Side-chain substitutions in a minibinder against a Pezizomycotina protein

The target was the methylated-DNA-[protein]-cysteine S-methyltransferase DNA binding domain-containing protein from Pezizomycotina.

Target sequence: MPRTDEAEWWFNAVYEAVREIPPGCVTSYGHIALLLGYPKRPRQVGVCLKHLPAEEGEDFFHSGNVPWQRVVNSKGMVSHRGPGSAERQAEALRAEGVEVQSDSMGEFYVDVARYGWFPDRLPSEVLEEDAEEEEEV

Starting minibinder sequence: QSLAERLDELRKMDQRLNIRIKRQKNELEELEERGEGNGEAAIEVLEKIKKLKEKKEKAEGEMKEIRKKMQ

Here is the predicted structure of the unmutated complex.
């Protein structure tokens, strides 16, 4: 089913923003929403990541080119979506050199003070603004 | 650079322009809530929005021309 133009814009914006998170870092759903200009919409960021297609299809954005693992909640906890889901995210983060703690309840968490990435603007925006200032004629 | 690659570049640029415009509109709303909607800061924000919208029009125009060439 095709999405509306506004919904398609939102999905693309979230995936592009997530692609800008540096390797070895994490950020929160709420911060992605803030960066996109809609700070009250962290849940809608989560919806985008839930619907991220597997790599095997023909979708432009997929689990192989969007670093979905770098998004955790504001407390640093990993999503728990059934058997193996949280473990796969923890494994992907560990492969990047991010320490992931686990507890006896099966929850996974990341030290946000150590690994958190919370810029005021997307890096691509900063680069575009700098280039524009150099082109002022 | 292929036409397809340039088109993708322009789509990303347009998307970032939308984000920048939205953020400037949020800043303007905050200024208005503080009673500063007629101050120098608000004028600067409005001028930034105007410039961003002009860039957006240029990007949209170039995308239209590229799609025409790809037909």

All structures and binding changes described here were predicted by computation, and none was measured in an experiment.

The binder bearing Gln24 to Glu was predicted to engage the target less tightly than the starting design, which served as the running best. Gln24, on the binder's first helix, had no steady contact with the target, and the variant could not be placed with confidence. An added negative charge may have been unwelcome near a glutamate-rich target, but no contact demonstrated this.

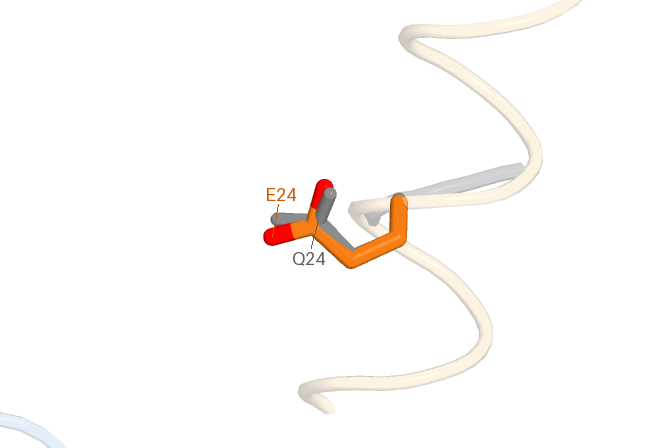
Gln24 to Glu laid onto the starting pose, with the old side chain gray and the new one orange; target residues, blue in other close-ups, are too distant to appear. Throughout, dashed lines are the polar contacts of just the one model drawn; only those that persist from model to model count as bonds in the text.

Next to the running best, the Arg23 to Tyr variant was predicted to bind far worse. From the first helix, Arg23 had formed a salt bridge with the target's Glu125, hydrogen-bonded to the backbone of Leu35 and rested against Arg121. The variant gave no reliable arrangement of the complex. A rigid, neutral ring probably could not replace a side chain that served both a carboxylate and the backbone.

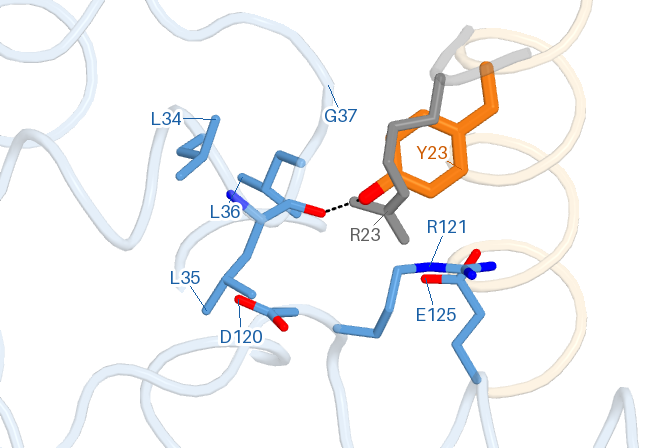
Arg23 to Tyr, with target residues including Leu35, Arg121 and Glu125.

When Arg20 to Lys was applied to the binder, predicted binding went down. Arg20, also on the first helix, had formed salt bridges with the target's Glu128, Glu129 and Glu132 while lying against Glu125. The variant's placement was uncertain. Since lysine kept the charge, the loss suggested that this acidic cluster suited arginine's broad guanidinium group, which can donate hydrogen bonds in several directions.

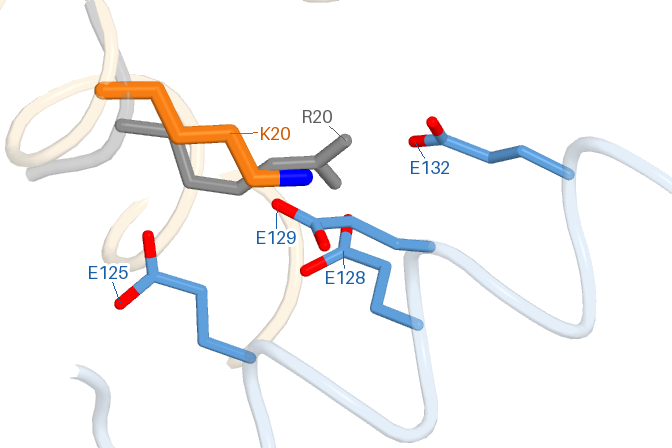
Arg20 to Lys, with target residues Glu125, Glu128, Glu129 and Glu132.

Under Lys22 to Ser, the binder's computed affinity moved downward. Lys22 had extended from the first helix to lie along Gly37 and Tyr38 in a target loop. No dependable pose emerged with serine, which was plausibly too short to cover that surface.

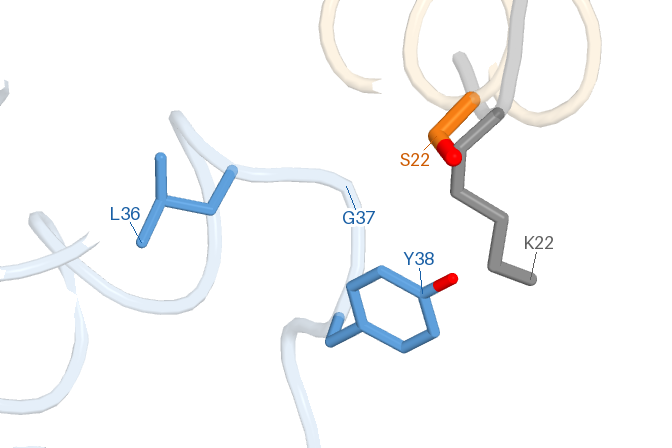
Lys22 to Ser, with target residues Leu36, Gly37 and Tyr38.

As I read the prediction, Lys12 to Arg made little difference to binding. Both side chains only grazed the target's Glu16 from the first helix, so one weakly engaged positive charge replaced another. The binder's Arg23 gained a hydrogen bond to the backbone of target Asp120, without evident benefit. The starting design remained the running best.

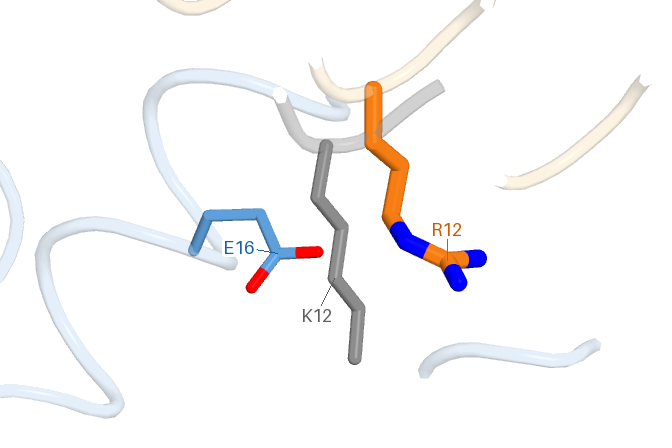
Lys12 to Arg, with target residue Glu16.

The binder bearing Met13 to His was predicted to engage the target far more tightly than the running best did. On the first helix, Met13 had scarcely reached the target's Glu128, whereas histidine settled against it and formed a hydrogen bond. The imidazole ring offers a carboxylate a donor that methionine's side chain lacks, which likely explained the gain. His13 was carried forward in the new running best.

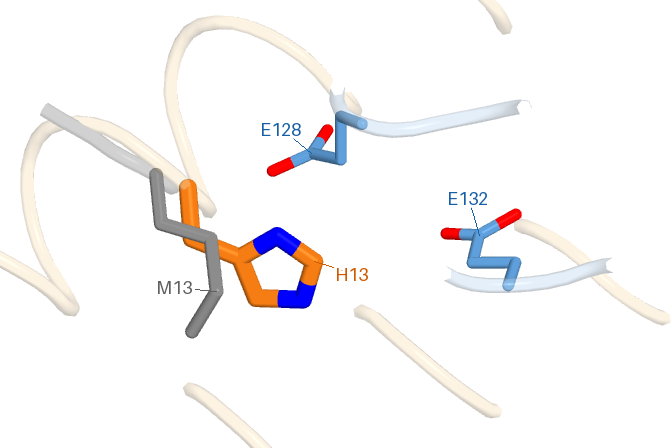
Met13 to His, with target residues Glu128 and Glu132.

Compared with that new running best, the Ile19 to Phe variant bound far worse in the prediction. Ile19, on the first helix, had rested on the target's Leu36. Phenylalanine kept that contact and also reached Ala13 and Leu122, while the binder's Arg20 lost its salt bridge with target Glu128. Touching more of the target was therefore no guarantee of improvement. The ring may have fitted poorly, although the contacts did not account for so large a loss.

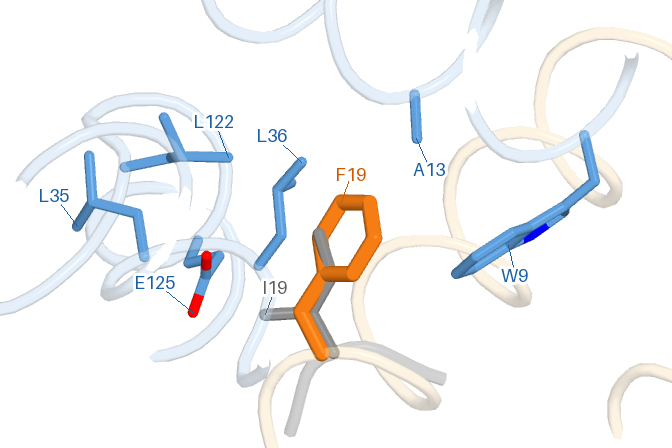
Ile19 to Phe, with target residues including Trp9, Ala13, Leu36 and Leu122.

With Ile19 to Leu applied instead, predicted binding went down sharply. Where isoleucine had met the target's Leu36, the leucine variant yielded no trustworthy pose to inspect. These side chains are equal in size and similarly hydrophobic, but they branch at different carbons. Together with the phenylalanine result, this suggested that the site depended on isoleucine's particular shape.

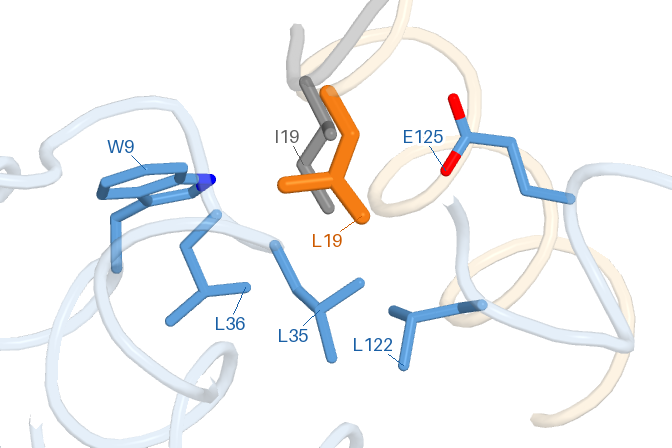
Ile19 to Leu, with target residues including Trp9, Leu36 and Leu122.

Under His13 to Tyr, modelled affinity moved downward. Tyrosine still lay against the target's Glu128, but its hydrogen bond went to Glu132, which it also touched. The binder's Lys55 meanwhile exchanged its salt bridge with Glu132 for one with target Glu136. The longer side chain apparently carried its donor past histidine's partner and may have competed with Lys55. His13 stayed.

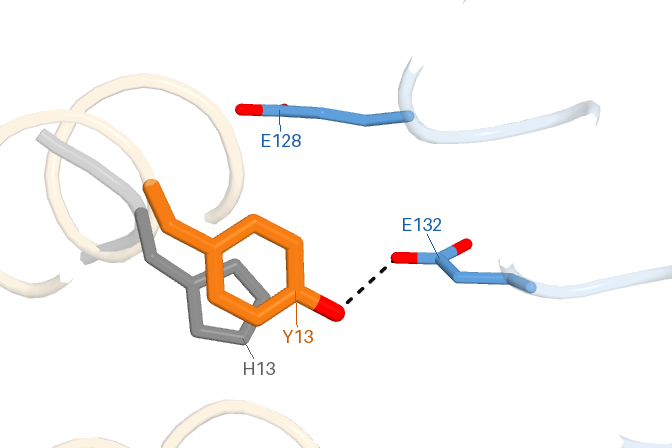
His13 to Tyr, with target residues Glu128 and Glu132.

On my reading, Lys55 to His was a loss for predicted binding. This position lay on the binder's second helix, where lysine had formed a salt bridge with the target's Glu132. Histidine, shorter and mostly uncharged at neutral pH, kept the contact without the ion pair, a likely cause of the decline. Elsewhere, binder Lys51 gained a salt bridge with target Glu136 and binder Arg23 met Gly37, while binder Gln15 parted from Ala13.

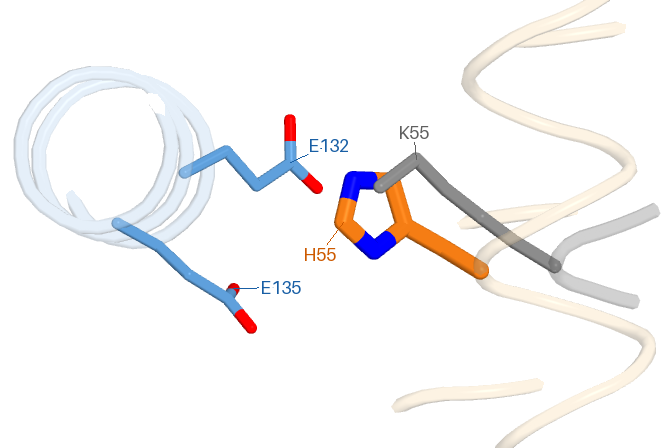
Lys55 to His, with target residues Glu132 and Glu135.

The binder bearing Arg16 to Ser was expected to hold the target less tightly than the running best did. From the first helix, Arg16 had lain across the target's Ser124 and Glu128 and formed a salt bridge with the latter. Serine made only a hydrogen bond to Glu128, which seemingly could not make up for the lost packing and charge together.

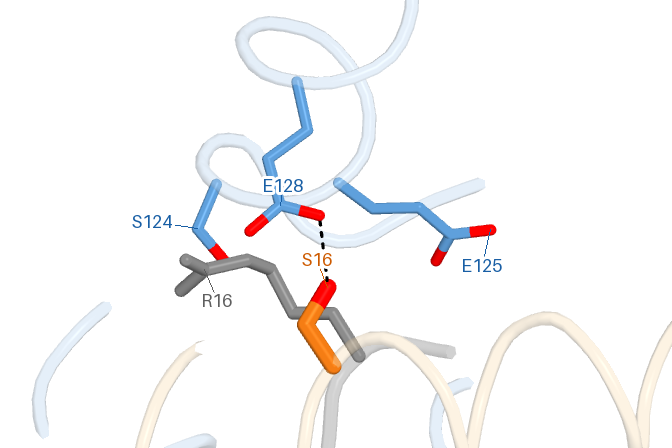
Arg16 to Ser, with target residues Ser124, Glu125 and Glu128.

Next to the running best, the Arg16 to Lys variant was predicted to bind about equally well. Lysine preserved the packing against the target's Ser124 and Glu128 but made no salt bridge, and the binder's Arg20 also lost its bridge to Glu128. This hinted that covering the patch mattered more at position 16 than forming an ion pair. Arg16 was retained.

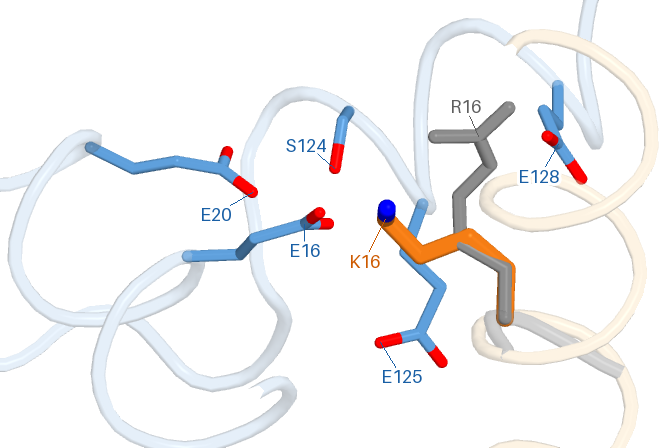
Arg16 to Lys, with target residues including Ser124, Glu125 and Glu128.

When Lys22 to His was applied, computed binding went down. Histidine kept the contacts with the target's Gly37 and Tyr38 and added hydrogen bonds to Tyr38 and the Gly37 backbone. The binder's Arg20 lost its salt bridge with target Glu128, but the previous variant had tolerated that. The contacts thus left the result unexplained.

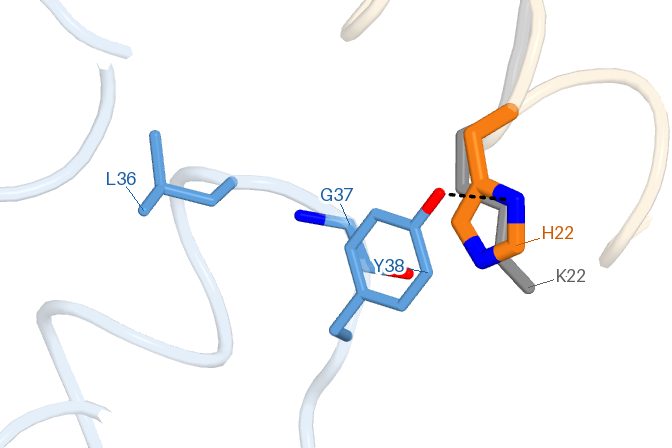
Lys22 to His, with target residues Leu36, Gly37 and Tyr38.

Under Arg16 to Tyr, predicted affinity moved steeply downward. Tyrosine lay against the target's Ser124, Glu125 and Glu128 and hydrogen-bonded to the backbone of Glu129. However, binder Arg20 lost its salt bridges with both Glu128 and Glu129, and binder Asp8 came close to the like-charged target Glu16. Accommodating the bulky ring may have shifted the binder enough to spoil charge pairing elsewhere.

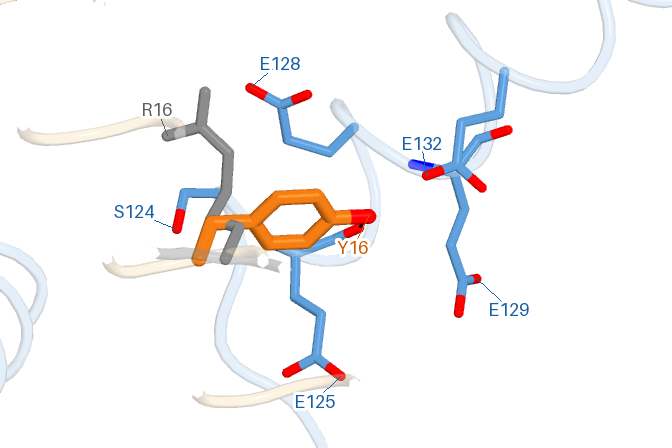
Arg16 to Tyr, with target residues Ser124, Glu125, Glu128, Glu129 and Glu132.

As I saw it, Lys22 to Met was a loss for modelled binding. Methionine lay along the target's Gly37 and Tyr38 just as lysine had, so the contacts offered no explanation. Serine, histidine and methionine all gave up a full positive charge, however, and one possibility was that Lys22 contributed a longer-range attraction to this acidic target.

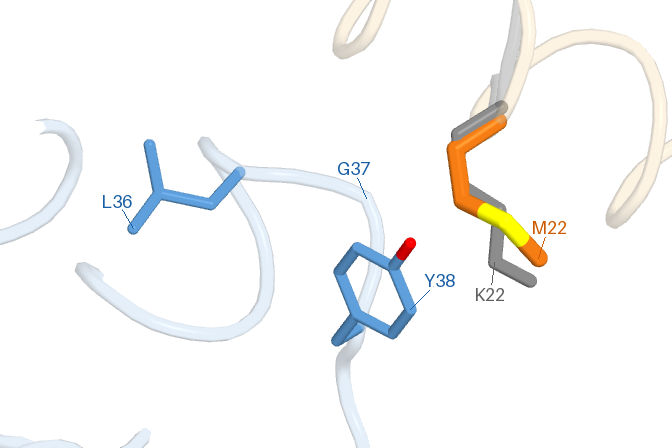
Lys22 to Met, with target residues Leu36, Gly37 and Tyr38.

The binder bearing Asn18 to Ile was predicted to engage the target about as tightly as the running best did. At this first-helix position, either residue leaned on the target's Trp9. A more hydrophobic side chain beside the indole ring brought no new partner and no apparent advantage, and the substitution was not kept.

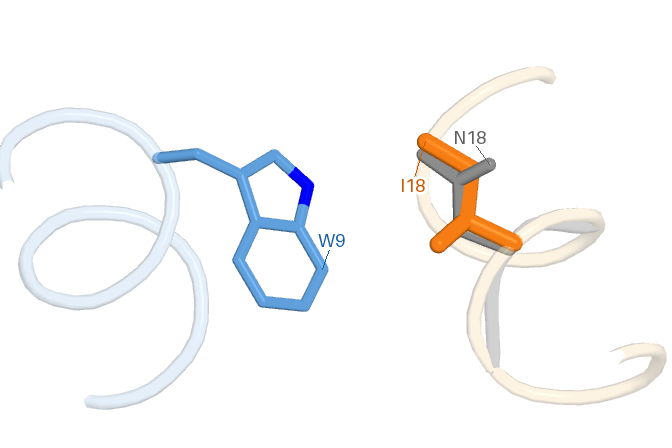
Asn18 to Ile, with target residue Trp9.

Set beside the running best, the Arg16 to Asn variant bound about equally well in the prediction. Asparagine hydrogen-bonded to the target's Ser124 and Glu128 and nestled against Glu125 and Glu128. Binder Lys12 gained a salt bridge with target Glu20, while binder Arg20 lost its bridge to Glu128. Position 16 could apparently do without a charge if a polar side chain maintained the packing without tyrosine's bulk, though the new Lys12 pairing may also have compensated. Arg16 again stayed.

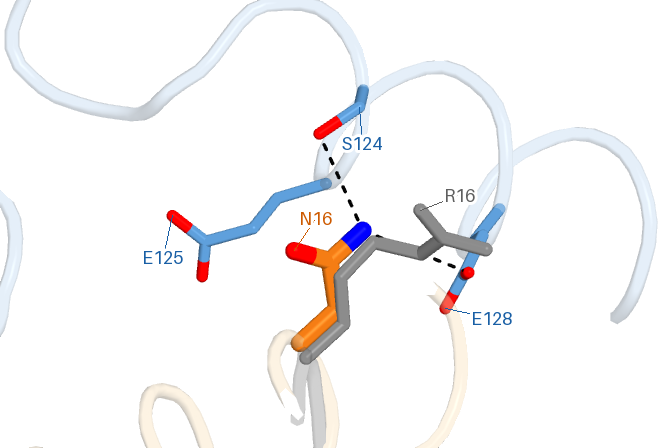
Arg16 to Asn, with target residues Ser124, Glu125 and Glu128.

When Gln15 to Ile was applied to the binder, predicted binding went up. On the first helix, glutamine had touched the target's Ala13, whereas isoleucine fitted against Asn12, Glu16 and the loop residue Phe61. The binder's Asp8 and Arg11 also came to rest on target Phe60, and its Lys12 on Glu16. In exchange, binder His13 lost its hydrogen bond to Glu128, and binder Arg16 its packing against Ser124 and Glu128. The branched, nonpolar side chain seemed to seat this stretch of helix well enough to outweigh those losses. Ile15 joined His13 in the running best.

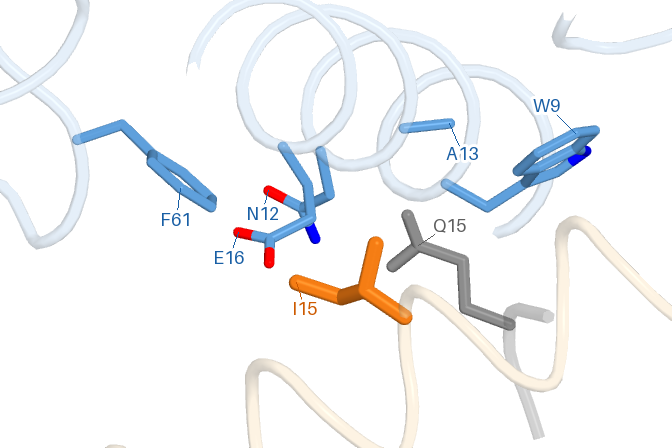
Gln15 to Ile, with target residues Trp9, Asn12, Ala13, Glu16 and Phe61.

Under Asn18 to Lys, computed affinity moved strongly upward. Lysine kept the contact with the target's Trp9 and added a salt bridge with Glu6. Its hydrocarbon stem could lie on the ring while its charged tip reached the carboxylate, probably supplying what asparagine and isoleucine had lacked. Binder Arg11 also gained a salt bridge with target Glu16, and His13 recovered its hydrogen bond to target Glu128. The binder's Ile15 traded Glu16 for Ala13, while its Asp8 and Lys12 lost contact with target Phe60. Lys18 was carried forward.

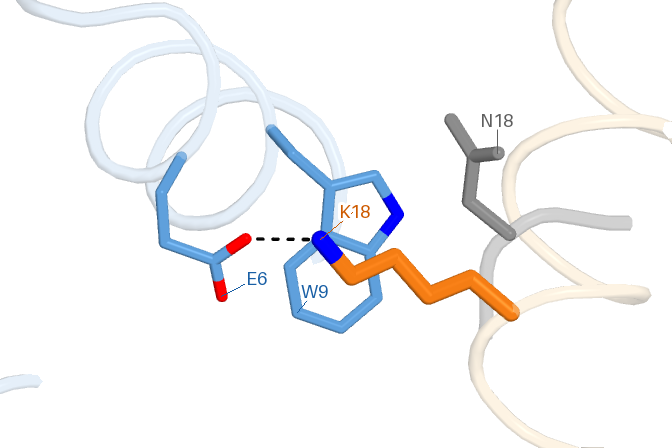
Asn18 to Lys, with target residues Glu6 and Trp9.

The best design overall combined Met13 to His, Gln15 to Ile and Asn18 to Lys. It was predicted to bind far better than the starting design, and its interface was modelled with confidence.

Final minibinder sequence: QSLAERLDELRKHDIRLKIRIKRQKNELEELEERGEGNGEAAIEVLEKIKKLKEKKEKAEGEMKEIRKKMQ

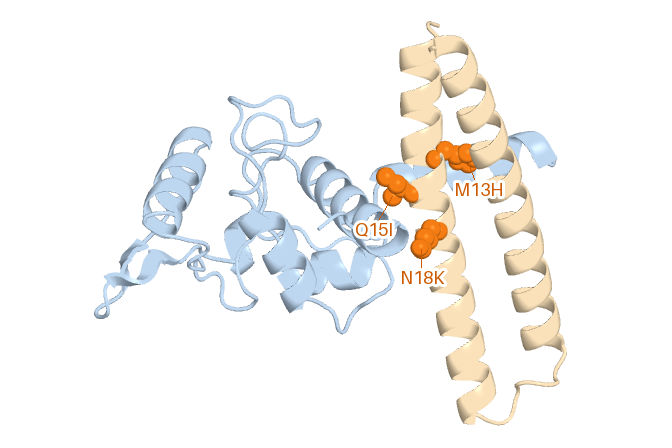
The whole final complex, with the target pale blue, the binder pale orange and the substituted side chains His13, Ile15 and Lys18 as orange spheres.

Taken together, the predictions favored a binder whose first helix presented positive charges and hydrogen-bond donors to the target's acidic helix from Glu125 to Glu132. On the binder, that meant arginine at position 20 for the glutamate cluster, arginine at 23 for Glu125 and the Leu35 backbone, and histidine at 13 for Glu128. Lysine at 55 supported them from the second helix by pairing with target Glu132. Binder position 16 was more tolerant, accepting arginine, lysine or asparagine.

Across the rest of the site, the predictions favored isoleucine at binder position 19 against target Trp9 and Leu36, isoleucine at 15 against Asn12 and Ala13, and lysine at 18 to span Trp9 and Glu6. Lysine was preferred at 22 along the target's Gly37 and Tyr38. The binder's Arg11 paired with target Glu16 and its Asn26 hydrogen-bonded to the Gly37 backbone, though neither was varied.

The predictions most strongly disfavored tyrosine at binder positions 16 and 23, and phenylalanine or leucine at 19. They also went against serine at 16, tyrosine at 13, glutamate at 24, lysine at 20 and removal of the positive charge at 22 or 55. Neither a chemically conservative substitution nor an added contact was reliably safe, and the favored side chains appeared to be those whose reach, shape and charge matched their own patch of the target.